Engineer: The target is Gp437: MHYEETKKDLFTLPTDYVLAHCIATDARMGAGIAVEFAKRYGGLRPKLQNMDLAIGDVILYKKNILTHQVLNLITKKYSTGKPTRDSFNQTILNLKKVVLENNIKKIGMPLIGSGLDRLSWSESRNFIQETFKDIDVEIIVCKL

The starting nanobody, numbered sequentially along its chain, is: EVQLVESGGGLVQAGGSLRLSCVASGITVRTAVLAWYRQPPGNERDWVATIFLSNTAYADSVKGRFTVSRDNAKNTLYLQMNSLEPEDTATYYCWDYSNRIWGQGTLVTVSS

Modelled complex:
């Protein structure tokens, strides 16, 4: 695994990076960085809203070869709520399975679980690094 | 057809130990994302632990007391529960994330 945190706009990463973010089962995508994902990847929100989503789900979305694929991490039940450390960690383990199944080699993400979701970034980072340390993947965390 | 069958529940005194088993068919336990959940009487199901390959994650309420593991040859998921407390009283379920399949559950009762 290669891990990097950098000051960069997540959406400027090359399109061979799969972009990850956290959302709720209701898939409202109405606050934080989820607004940008809904705006930039047309069809994403309606597709997710038509699914029976549960905490722990990881949904890979691909519109076409010219845009990033998106990993949607379902870490909380309602968009007005917050994830727990428990819901976050179980979702990260399921993310590893999706990454391996789809042969994903390059992942870009914001400080997932932080900000509006109120989880400690240092704890989330440590769990991500431990989970992915034994597989061939590049993870770039983009912060502004 | 994917099927999960839990066993090993029973009555145990506080401070005691139990090992639960979840025998799987229709999936390969070695490569599955599997979890234990529990449902206390009159409450919703709560996540307990998840295992995938060499990685595990635990609910804060069970860390250091419970250990999730598997036996690939028997296609079986285990939950070793130590230092049991009355608050651990629940029906315990195994869960397969990929197929969204629950087992039927096994009851654990911890008496004081």
């Amino acid at each position: 695994m290669h891990y990097e945190e950098t000051k960069k706009d997540l959406f400027t990463l090359p399109t061979d990076y799969v972009l990850a973010h956290c959302i709720a089962t209701d898939a409202r995508m109405g606050a934080g960085i989820a607004v940008e994902f809904a705006k930039r990847y047309g069809g994403l929100r309606p597709k997710l809203q038509n699914m029976d989503l549960a905490i722990g789900d990881v949904i890979l979305y691909k519109k076409n070869i010219l845009t990033h694929q998106v990993l949607n991490l379902i870490t909380k039940k309602y968009s007005t709520g917050k994830p727990t450390r428990d819901s976050f960690n179980q979702t990260i383990l399921n993310l590893k399975k999706v990454v391996l199944e789809n042969n994903i080699k390059k992942i870009g993400m914001p400080l997932i679980g932080s900000g509006l979701d109120r989880l400690s970034w240092s704890e989330s980072r440590n769990f991500i690094q431990e989970t992915f340390k034994d597989i061939d993947v590049e993870i770039i965390v983009c912060k502004l | 057809e994917v099927q999960l069958v839990e066993s090993g529940g029973g009555l145990v005194q506080a401070g005691g130990s139990l090992r639960l088993s979840c025998v799987a068919s229709g999936i390969t336990v070695r490569t599955a994302v599997l979890a234990w959940y529990r449902q206390p009487p009159g409450n919703e199901r709560d996540w307990v632990a998840t295992i995938f390959l060499s990685n595990t994650a635990y609910a804060d309420s069970v860390k250091g007391r419970f250990t999730v593991s598997r036996d690939n040859a028997k296609n079986t998921l285990y939950l070793q529960m130590n230092s049991l407390e009355p608050e651990d009283t629940a029906t315990y379920y195994c869960w397969d994330y990929s197929n969204r399949i629950w087992g039927q559950g096994t009851l654990v009762t911890v008496s004081s």

Analyst: All structures and binding effects here are computed predictions, not measurements.

Engineer: The binder's CDR3 Tyr97 packs against target Gly56 and Asn94 and hydrogen-bonds to Gln90. Would Y97K help or hurt the interaction?

Analyst: Hurt, badly, in the prediction. No reliable pose emerges. In this background, lysine apparently cannot make up for the lost ring and hydroxyl.

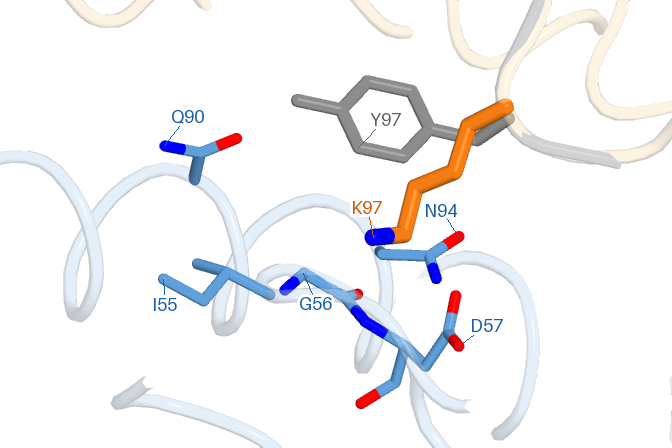
Y97K overlaid on the template's pose near target Asp57, Gln90 and Asn94, with the old side chain gray, the new one orange and target residues blue. Throughout, dashed lines are the polar contacts of just the one model drawn; only those that persist from model to model count as bonds in the text.

Engineer: Binder Val33 packs against target Lys97, binder Leu53 grazes target Lys96 and Leu100, and binder Arg100 bonds to target Asp57 and the Asp52 backbone. Would V33I, L53D and R100L likely compromise the hold?

Analyst: Yes, severely, by prediction, leaving no dependable pose. Leucine cannot form arginine's salt bridge, but any of the mutations could be responsible.

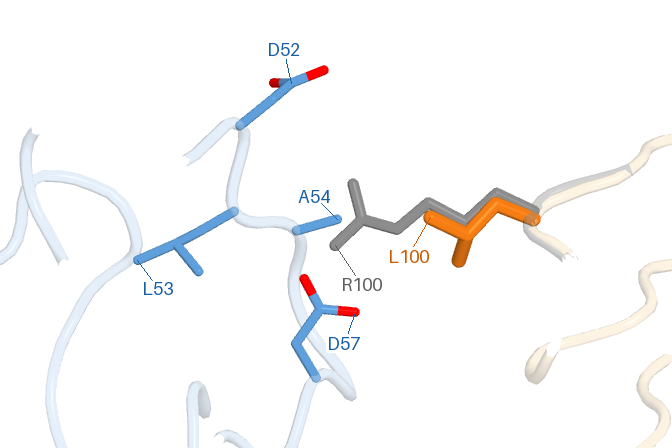
R100L overlaid on the template's pose near target Asp52 and Asp57.

Engineer: Binder Thr31 makes a backbone hydrogen bond to target Lys97, and binder Phe52 lies against target Lys96, Lys97 and Leu100. Should I prioritize T31R and F52W with R100H, again replacing the arginine that pairs with Asp57?

Analyst: No, predicted binding falls sharply, and the pose is uncertain. Added bulk, positive charge near the target's lysines or the lost salt bridge might each contribute.

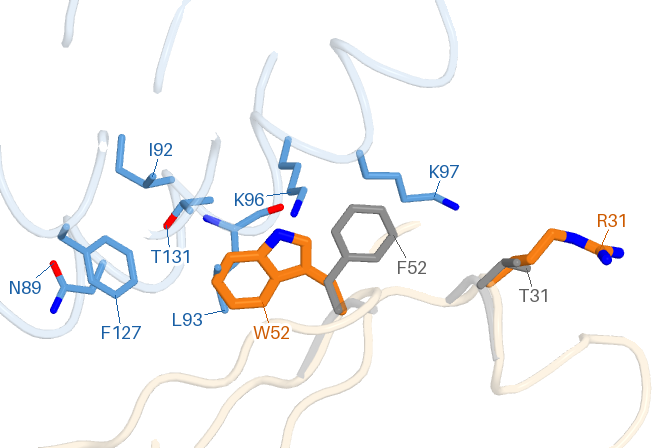
F52W and T31R overlaid on the template's pose near target Leu93, Lys96 and Lys97.

Engineer: Y97N and R100Y replace the CDR3 residues touching target Gln90, Asn94 and Asp57. Is it correct that this candidate outperforms the template?

Analyst: Incorrect; it is predicted to underperform, with no trustworthy pose. Changing both may strip too much from that patch.

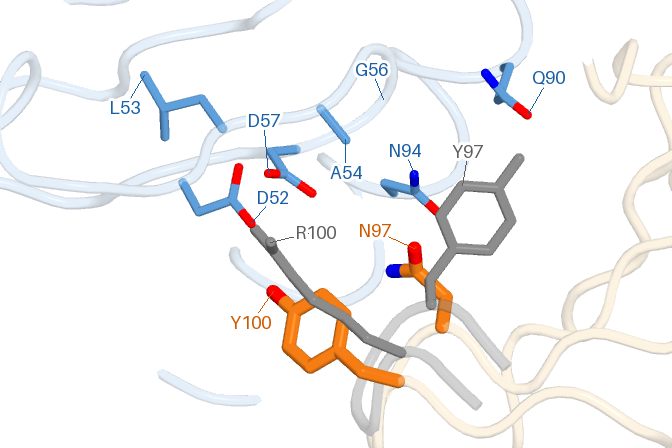
Y97N and R100Y near target Asp57, Gln90 and Asn94.

Engineer: Binder Ser98, in CDR3, only brushes target Lys97. Would S98D help or hurt?

Analyst: Help, the prediction says. Aspartate packs against that lysine and forms a salt bridge with it, which probably outweighs repulsion from nearby target Glu101. This becomes the template.

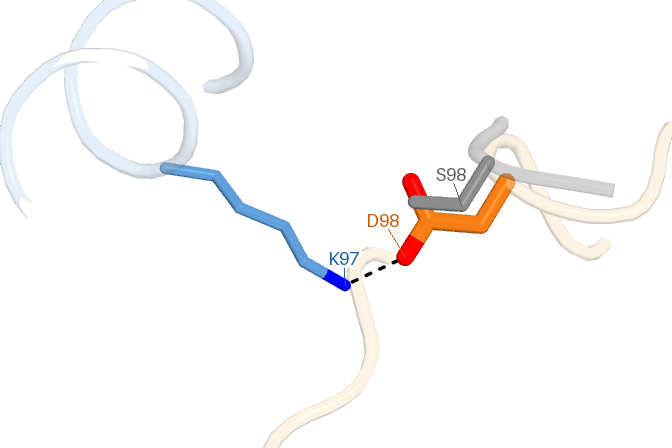
S98D beside target Lys97.

Engineer: Would D98E, lengthening the acid that now pairs with target Lys97, likely compromise the hold?

Analyst: Yes, predicted binding drops steeply and no reliable pose remains. The charge is unchanged, so reach probably matters: an extra methylene could misalign the carboxylate or bring it nearer target Glu101.

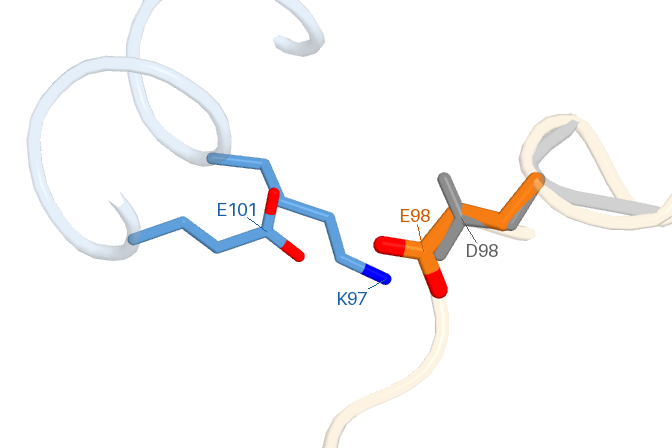
D98E overlaid on the template's pose near target Lys97 and Glu101.

Engineer: The binder's CDR2 Thr50 rests on target Leu93. Should I prioritize T50L?

Analyst: No, expected binding falls. Leucine touches target Gln90 as well as Leu93, so the contacts alone don't explain the loss. The space may suit a smaller side chain.

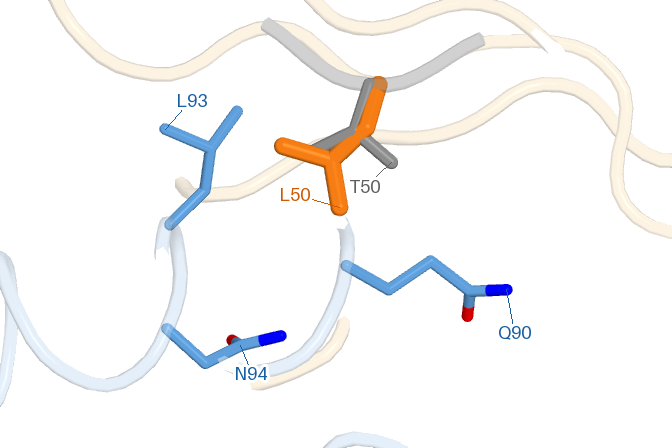
T50L near target Gln90, Leu93 and Asn94.

Engineer: Binder Val33 and Asp98 both contact target Lys97, and binder Ser54 hydrogen-bonds to target Asp134. Does V33I with S54N and D98N outperform the template?

Analyst: It underperforms in the prediction. Binder Ile33 spreads over target Leu93, Asn94 and Lys97, while Asn54 finds no stable partner. Binder Asn98 still packs against the lysine and hydrogen-bonds to target Glu101, but the salt bridge is gone. That is a plausible cost, though not an isolated one.

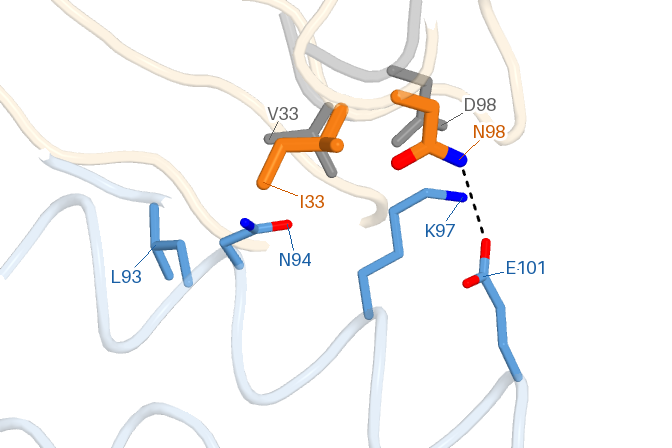
V33I and D98N near target Leu93, Asn94, Lys97 and Glu101.

Engineer: Binder Val33 meets target Lys97, binder Ser54 meets Asp134, and binder Tyr97 meets Gln90 and Asn94. Would V33L, S54G and Y97K help or hurt?

Analyst: Help, by prediction, and all three enter the template. Binder Leu33 and Lys97 each pack against target Asn94 and Lys97, and the new lysine forms a salt bridge with target Asp57. Binder Gly54 has no lasting contact, and Asp98 loses its packing but keeps its salt bridge. Y97K alone fared badly in the starting design, so its effect seems to depend on its surroundings, perhaps Leu33 or the neighboring Asp98.

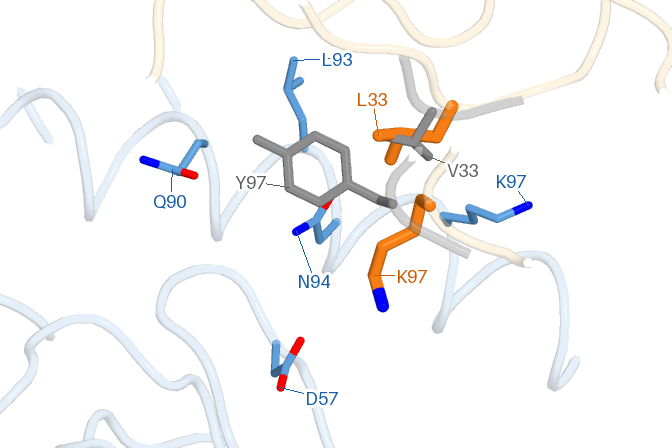
Y97K and V33L near target Asp57, Asn94 and Lys97.

Engineer: The binder's CDR1 Ala32 has no steady target contact. Would A32S likely compromise the hold?

Analyst: Unlikely; the predicted hold stays about the same. Serine doesn't engage the target either, which probably explains it. The template keeps alanine.

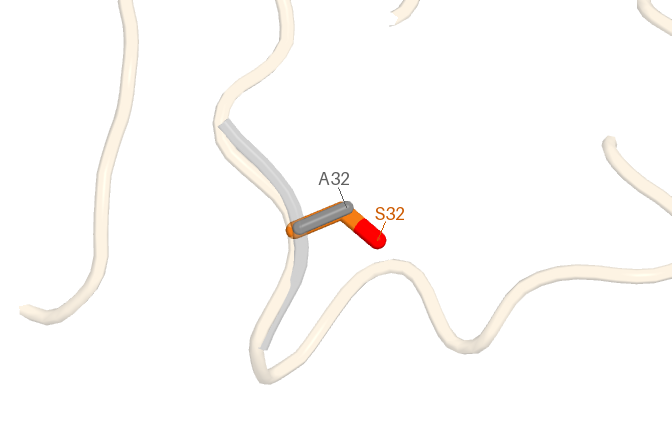
A32S, with no target residue close enough to draw.

Engineer: In CDR2, Phe52 covers target Lys96, Lys97 and Leu100. Binder Thr56 skims target Leu93 and Phe127, and binder Tyr58 skims Asp86. Should I prioritize F52P, T56F and Y58F?

Analyst: No, modelled binding falls a long way, without a credible pose. Proline removes the aromatic face and may distort the loop, though the other mutations could share the blame.

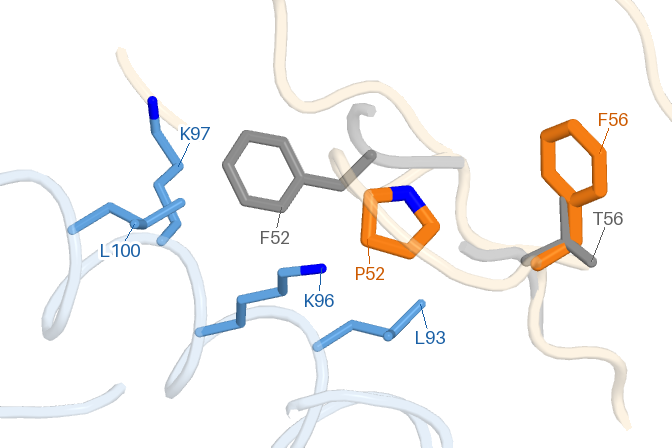
F52P and T56F overlaid on the template's pose near target Leu93, Lys96, Lys97 and Leu100.

Engineer: Binder Asp98 and Arg100 form salt bridges with target Lys97 and Asp57, respectively. Is it correct that D98Q with R100Y outperforms the template?

Analyst: Incorrect; it is predicted to do far worse. Binder Gln98 merely packs against the lysine, and Tyr100 makes no persistent contact. Losing both charge pairs is the likely reason.

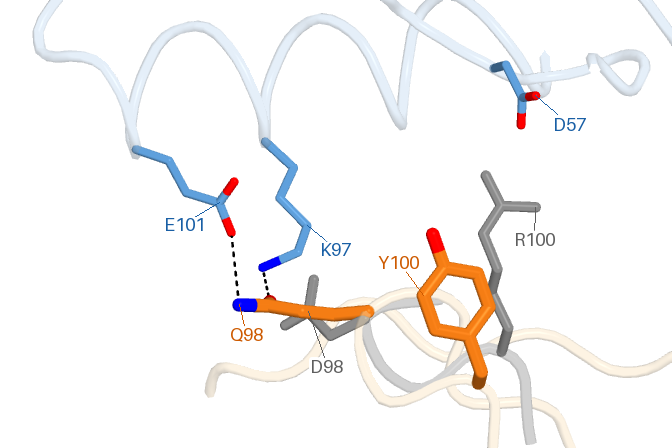
D98Q and R100Y near target Asp57, Lys97 and Glu101.

Engineer: Binder Leu53 grazes target Leu100, binder Ala57 sits against Leu93 and Phe127, and binder Arg100 pairs with Asp57. Would L53F, A57L and R100H help or hurt?

Analyst: Hurt, according to the prediction. Binder Phe53 packs against target Leu100, and binder Leu57 adds contacts with Asn89 and Gln90. However, binder His100 loses the salt bridge, and framework Asp60 loses a backbone hydrogen bond to target Asp86. The extra packing may fail to repay those losses, or may itself crowd the interface.

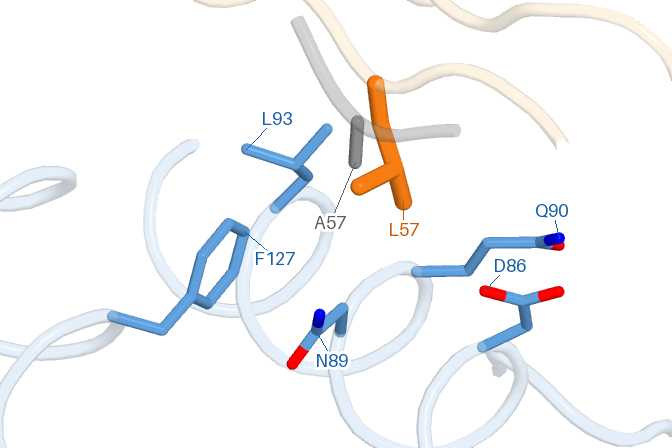
A57L near target Asn89, Gln90, Leu93 and Phe127.

Engineer: Binder Phe52 lies against target Lys96, Lys97 and Leu100, while binder Ala59 hardly reaches target Asp86. Would F52Y and A59R likely compromise the hold?

Analyst: Unlikely; the hold is predicted to tighten, making this the template. Binder Tyr52 keeps the same partners, Arg59 packs against target Asp86, and Ala57 gains contact with target Asn89. Positive charge may suit that aspartate, although no salt bridge appears. Neither mutation can be credited alone.

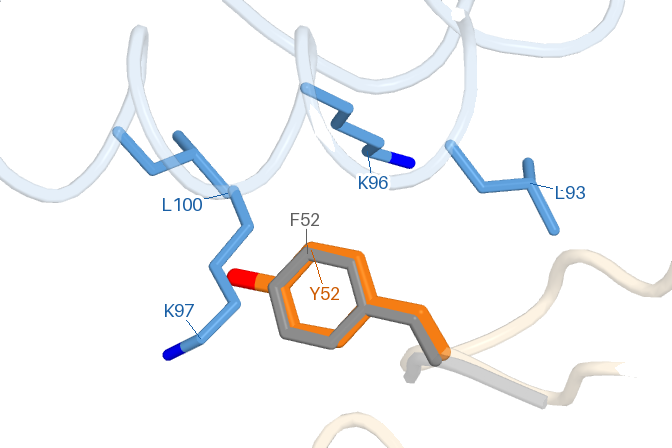
F52Y near target Lys96, Lys97 and Leu100.

Engineer: Binder Tyr52 now covers those lysines and target Leu100. Binder Asn55 packs against target Leu93 and Thr131 and hydrogen-bonds to Lys96. Should I prioritize Y52E with N55S?

Analyst: No, predicted binding plunges and the pose is unresolved. An acid near lysines looks attractive, but their hydrocarbon stems and the leucine may prefer a ring. Serine may also be too short to replace asparagine.

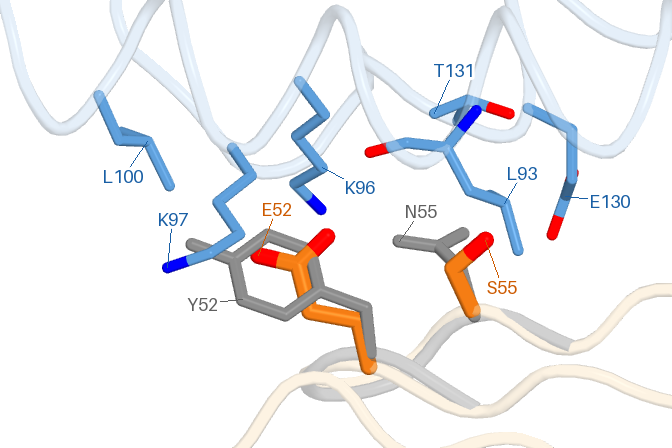
Y52E and N55S overlaid on the template's pose near target Leu93, Lys96, Lys97 and Thr131.

Engineer: Which design is best overall?

Analyst: The one carrying V33L, F52Y, S54G, A59R, Y97K and S98D. It has a confidently modelled interface and is predicted to bind far better than the start: EVQLVESGGGLVQAGGSLRLSCVASGITVRTALLAWYRQPPGNERDWVATIYLGNTAYRDSVKGRFTVSRDNAKNTLYLQMNSLEPEDTATYYCWDKDNRIWGQGTLVTVSS

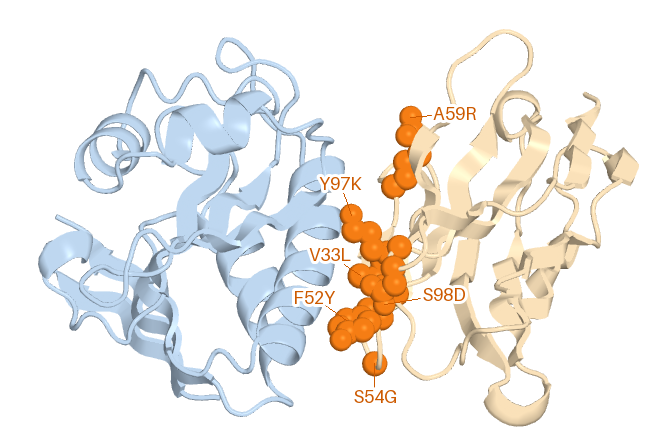
The whole final complex, with the target pale blue, the binder pale orange and side chains that differ from the start as orange spheres.

Engineer: What does this target want from a binder?

Analyst: The predictions favor packing along the target helix bearing Leu93, Lys96, Lys97 and Leu100. On the binder, that means leucine at 33, tyrosine or phenylalanine at 52, compact Thr50 and Ala57, and Asn55 hydrogen-bonding to target Lys96. Binder Trp47, Arg59 and the Asp60 backbone engage target Asp86.

They also favor matched charges in CDR3: a short acid at 98 for target Lys97 and, in the final background, lysine at 97 for target Asp57. Binder Arg100 seems worth keeping. Its salt bridge is not among the final contacts, but every candidate replacing it fared worse, always alongside other mutations.

They disfavor glutamate at binder position 98, leucine at 50, and combinations that neutralize 98 or remove the aromatic ring at 52. Additional contacts alone do not guarantee better predicted binding.